Target, a lipocalin-like domain-containing protein: MRQIFPFMLLLMLWSCKKTAVAEADLQYLNGYWEIAEVEFPDGSKKQYSVNPSIDFIKLKDGEGFRKKMQPQFDGSYDTSNDTEFFTVSENQETYTLRYKNEFSEWEEKLVSVDSLSFSVTNEEGVTYSYKRFQPIKIPK

Starting minibinder, 68 residues: EDEFEKKIKYLIYQYLKEEFGDDNYEVDVYFKKGIIRIDIKYKNDPSYKLDKDQQILLYRYLQKQLQQ

Predicted complex (target, then binder):
């Protein structure tokens, strides 16, 4: 009884600890993403059903870009000239995507990322959740 | 015609009816080297084609329907 109690306390402490984004997990940001949900600061949510555009993210050595694309039947992607360049900064185990163009700078805090999803919160407290884009698979 | 090809063809007919309110389309679907090729004809207009924006929306529609 007594030895089980200390062991269970350790398990509960580990279970209650929110998993921070690890540096090794940043590599999962690479690839193609579609918006799934927006959560506003008041807790209300907007779900996305269909959006013609997806996001492509490339990140290497703390520098990256994000670009809107439109998948096509031939397996290619149409793209615009609108590329958003960013850097990744770390402070106290929190990662932030810092975007900059000619006219403005803005930030998104990386809330979570894994092989299938990621989410970010902007400076207004709006949280955007993405899921990995899965193109149409042809059997055989 | 395989089952996946039939399913895509059915979904395209549903999309066209929902978006344009018409069932006078003729749809053919082919697969070649991992590419989906879709030919859509309107029965009274052999020059009819979906424009590029319509094709992009059709792709996302099919992609979403096939995920469920």

The site comprised target strand residues, including E34 and Q70–Q72, and loops at S49–P52, F73–D74 and F133–P139. The binder met it mainly through its second helix and second strand. All structures and outcomes here were computed by a predictive model, and binding was never measured. Each variant was built on and compared with the reference, the best design up to that point. Changes and residues belong to the binder unless assigned to the target.

The first variant combined I35→A, L58→G and Q63→S, and predicted affinity fell sharply. Strand residue I35 had packed on target D74. In the second helix, L58 had rested against target F73, while Q63 had hydrogen-bonded to target E34 and the Q134 backbone. No reliable pose emerged, and the three effects could not be separated.

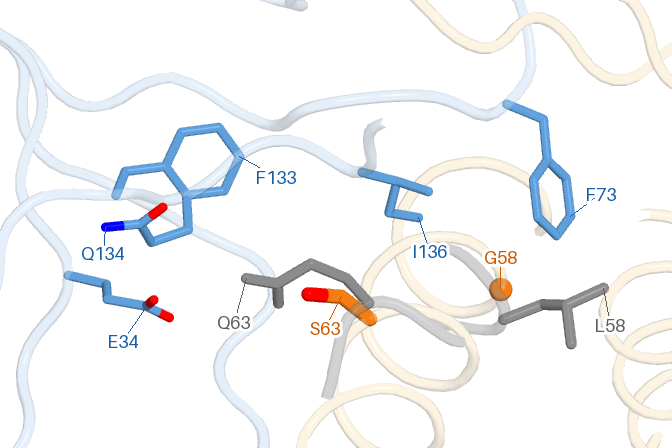
Q63→S and L58→G near target E34, F73, F133, Q134 and I136, with old side chains gray, new ones orange and target residues blue. These views use one predicted model apiece and draw its polar contacts as dashes; the description keeps to bonds found in a majority of the models.

F4→I, L58→I and Y59→M together came out far behind in the prediction, without a dependable pose. F4, in the first helix, had covered target I138 and P139, and Y59 had lain against target P71, Q72, F73 and I136. The replacements were all hydrophobic, suggesting that shape mattered too.

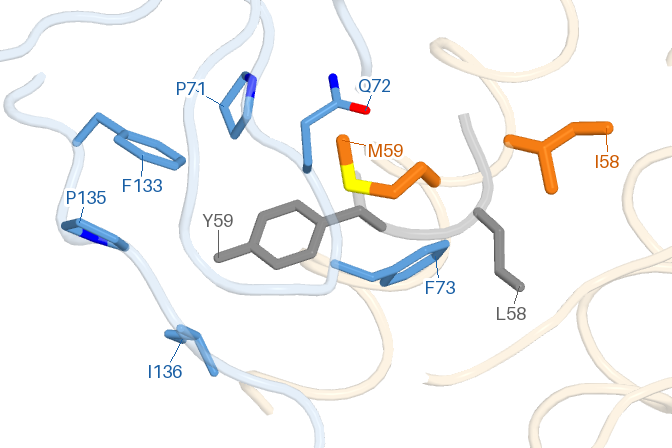
Y59→M and L58→I beside target P71–F73, F133 and I136.

With Q67→R alone, predicted affinity dropped steeply and the placement became uncertain. Q67, near the end of the second helix, had only grazed target E34, K131 and Q134. Repulsion from target K131 was conceivable, but such light contacts did not explain the loss.

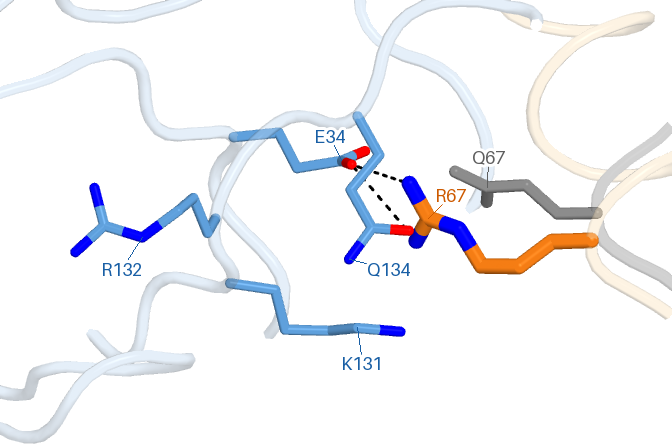
Q67→R with target E34, K131, R132 and Q134.

F31→V, I35→S and Q63→G left the next variant far behind in the prediction. On the first strand, V31 only brushed target I138, where the ring had packed, while S35 still met target D74. G63 lost the glutamine's hydrogen bonds and most of its packing on target F133 and I136. L58 also left target F73, so the damage appeared distributed.

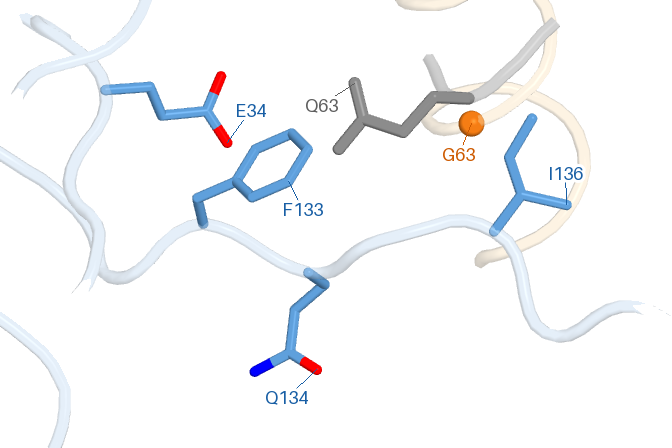
Q63→G near target E34, F133, Q134 and I136.

Y59→T produced a large fall in predicted affinity and no trustworthy pose. The tyrosine had bridged target P71–F73 and I136, hydrogen-bonding to the latter's backbone. Threonine was probably too short to span that gap.

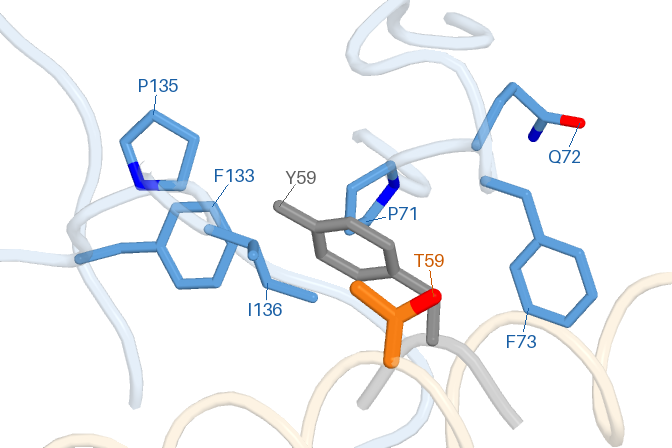
Y59→T among target P71–F73, F133, P135 and I136.

Predicted affinity also fell heavily with R60→V, for which the model settled on no pose. This helical arginine had formed a salt bridge with target E34, hydrogen-bonded to the target N51 backbone and packed on target P52 and P71. Valine presumably lacked the reach, and its branching suits helices poorly.

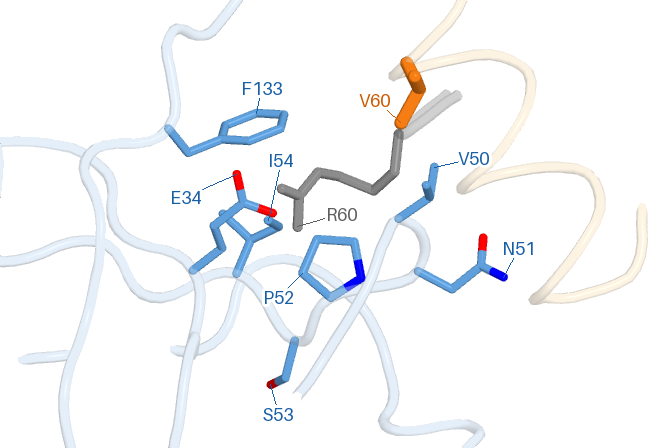
R60→V with target E34, V50–I54 and F133.

A variant carrying I56→V, Y59→F and L62→F came out far behind in the prediction and could not be placed reliably. In the second helix, I56 had contacted target P52 and Q70, and L62 target F73. Phenylalanine at 59 lacked the hydroxyl for bonding to target I136, though either accompanying change could also have been responsible.

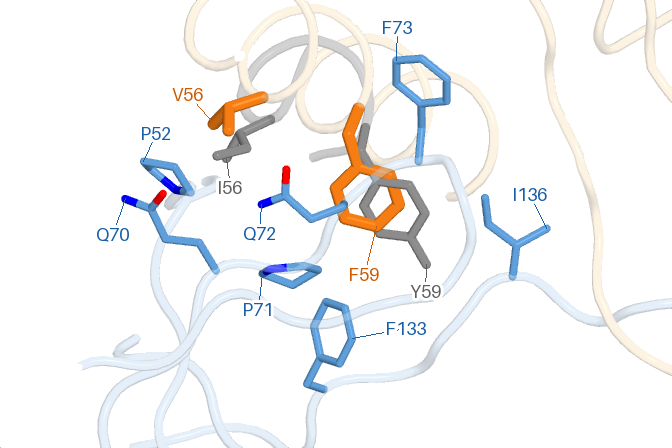
Y59→F and I56→V beside target P52, Q70–F73 and I136.

D2→N, I35→L and Q55→A left predicted affinity essentially level, and the reference stayed. Loop position 2 had no lasting target contact, L35 packed on target D74 as before, and helix position 55 still skimmed target F73. K52 gained packing on target D78, while I36 lost its packing on target F73.

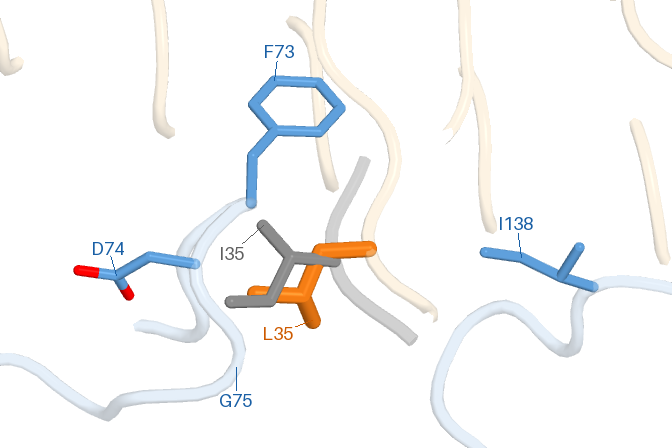
I35→L near target F73, D74, G75 and I138.

On its own, L58→S lowered predicted affinity greatly, leaving no convincing pose. Leucine had helped I36, I38, Y59 and L62 enclose target F73. A small polar side chain probably opened that hydrophobic pocket.

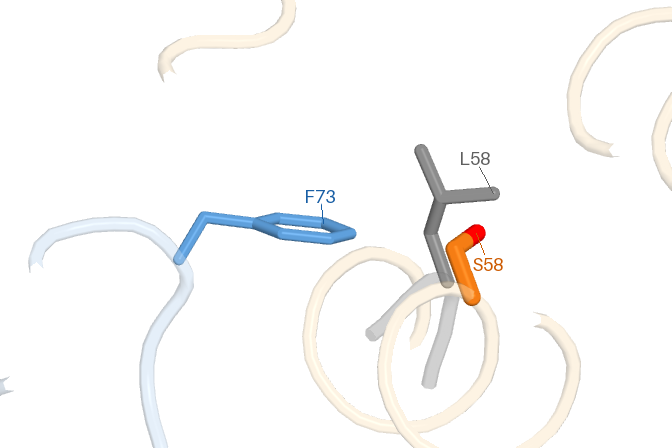
L58→S and target F73.

I35→A, this time alone, came out ahead in the prediction and was carried forward as the reference. Alanine packed on target D74 just as isoleucine had, so the contacts did not explain the gain. Less hydrophobic bulk beside a carboxylate may have helped. The first variant's loss now pointed toward its other changes.

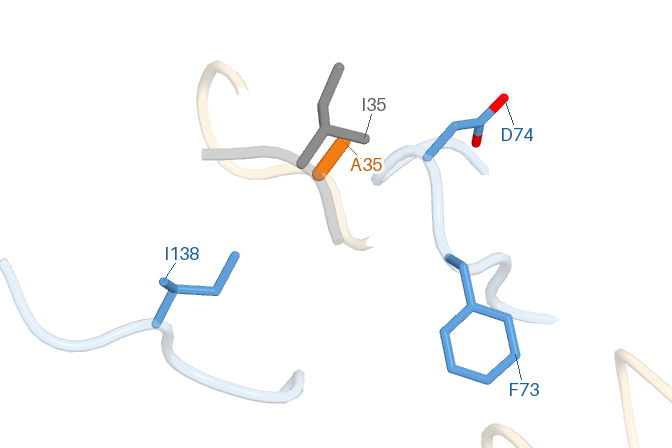
I35→A beside target F73, D74 and I138.

Q63→R sent predicted affinity far down, with no secure placement. Glutamine had fitted against target F133 and I136 while bonding to target E34 and the Q134 backbone. Arginine may have suited this spot less well, particularly with R60 and K64 already paired with target E34.

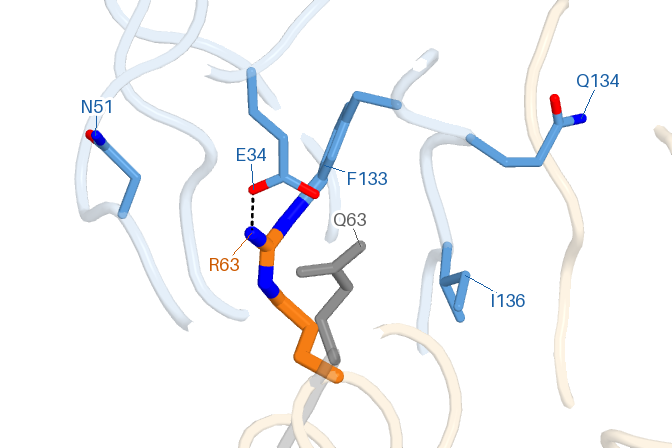
Q63→R with target E34, N51, F133, Q134 and I136.

With G34→Y, Q55→N and R60→M, predicted affinity rose, and all three entered the reference. Loop residue G34 had grazed target I138, and tyrosine added light contact with target F73–G75. N55 remained at the edge of target F73. M60 gave up the arginine's salt bridge and hydrogen bond, kept target P71 and F133, and reached target I54. Given the valine result, length seemed more important at 60 than charge, although no single change could be credited.

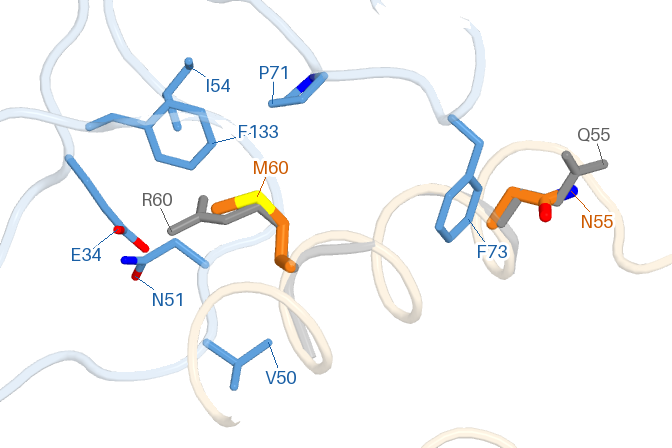
R60→M and Q55→N near target E34, N51, I54, P71, F73 and F133.

The combination of I38→V, I56→S and Q63→R came out behind in the prediction. V38 still packed on target F73, and S56 added hydrogen bonds to the backbone of target P52 and P71. R63 formed a salt bridge with target E34, but K64 lost its own, and F4 lost target I138. The new polar contacts apparently did not compensate.

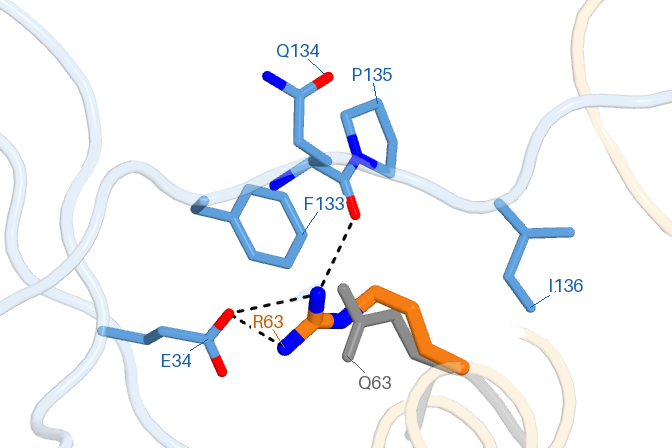
Q63→R among target E34 and F133–I136.

A steep decline in predicted affinity followed L58→R, L62→V and K64→Q, and no pose was credible. Both leucines had lined the pocket for target F73, and K64 had paired with target E34 and packed on target S49. Charge in the pocket, a smaller lining residue and the loss of a salt bridge were all plausible causes.

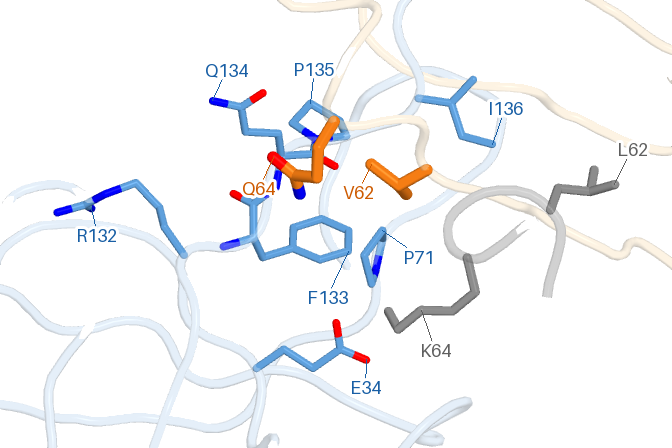
K64→Q and L62→V overlaid on the reference pose, with target E34, P71 and R132–I136.

K33→R, I36→N and L62→F jointly came out far behind in the prediction, with the binder's position unresolved. K33, in a loop, had scarcely reached target I138. I36 had packed on target F73 and I138 and made a backbone-to-backbone hydrogen bond with F73. Asparagine probably suited those nonpolar neighbors poorly, and phenylalanine at 62 may have crowded them.

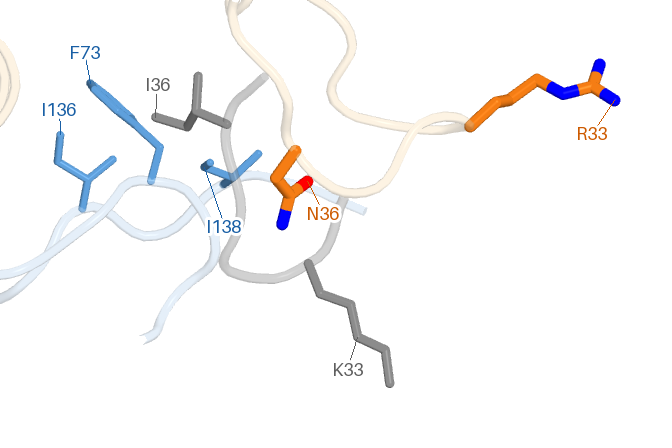
I36→N and K33→R near target F73, I136 and I138.

For Y34→E, L50→F and L58→G, predicted affinity fell a long way and no firm pose was found. Loop residue L50 had made no persistent target contact. Glutamate at 34 might have repelled target D74, but glycine at 58 removed packing on target F73, which the serine variant had already suggested was important.

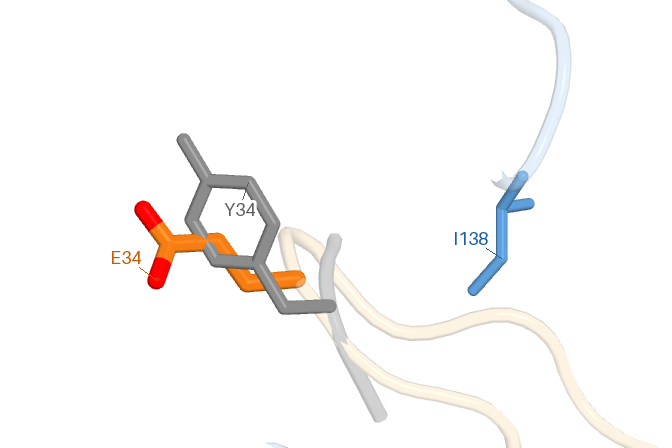
Y34→E overlaid on the reference pose, with target I138.

Q63→R, tried alone on the reference containing M60, came out behind in the prediction, though less severely than before. Arginine kept the glutamine's contacts with target F133, Q134 and I136, and added target P135 and a salt bridge to target E34. K64 again lost that partner, and M60 traded target I54 for N51. The arginine seemed to displace useful interactions.

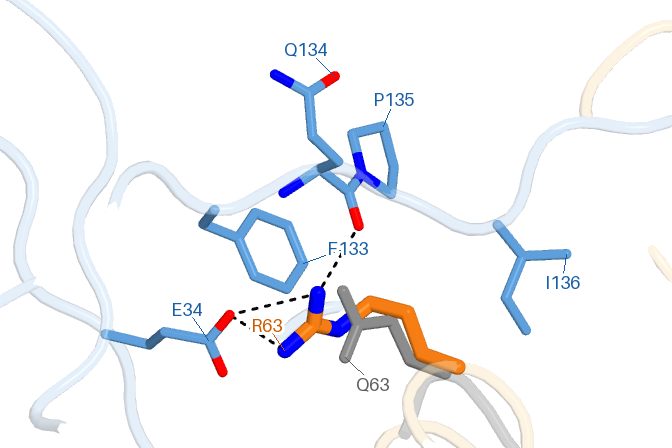
Q63→R beside target E34, F133, Q134, P135 and I136.

D53→T made no appreciable difference to predicted affinity and was not kept. Neither side chain at this helix position engaged the target steadily, although K64 gained a hydrogen bond to the target S49 backbone.

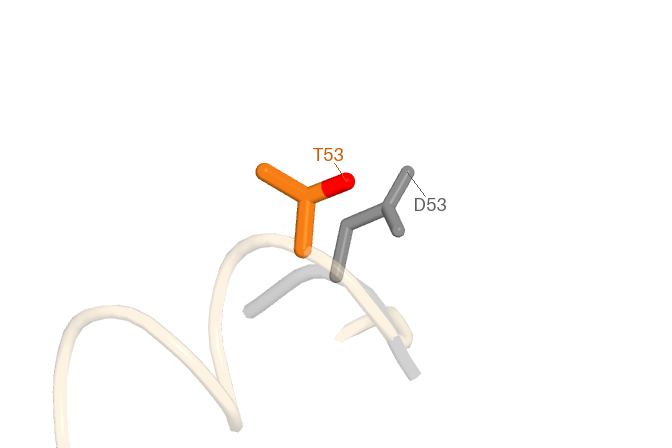
D53→T, with no target residue near enough to be drawn.

The best design carried G34→Y, I35→A, Q55→N and R60→M. It came out far ahead of the start in the prediction, with a confidently modelled interface.

Final sequence: EDEFEKKIKYLIYQYLKEEFGDDNYEVDVYFKKYAIRIDIKYKNDPSYKLDKDQNILLYMYLQKQLQQ

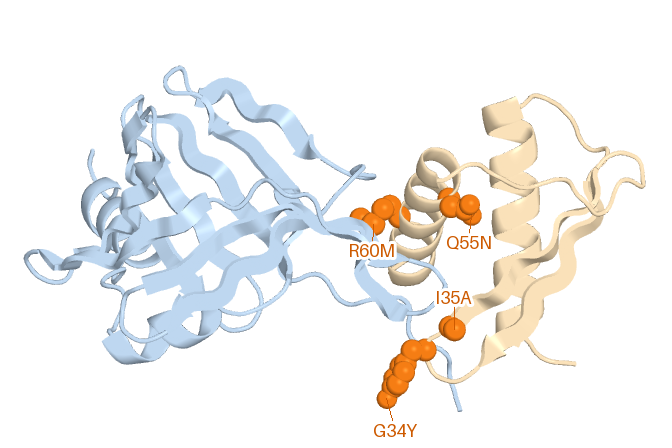
The final complex, with the target pale blue, the binder pale orange and the changed side chains as orange spheres.

Overall, the predictions favored a hydrophobic pocket around target F73, built from binder I36, I38, L58, Y59 and L62, with I36 also bonding through its backbone. Single changes supported leucine at 58, tyrosine at 59, glutamine at 63 and 67, and a small alanine at 35. Position 60 appeared to need a long side chain, with methionine accepted against target I54, P71 and F133. The best design also kept F4 and F31 on target I138, L66 on target I136, I56 and L57 on target P52, and salt bridges from K52 to target D78 and K64 to target E34, though none was tested alone. The predictions argued against small polar residues at 58 or 59, valine at 60, and arginine at 63 or 67, even where an arginine offered a new salt bridge.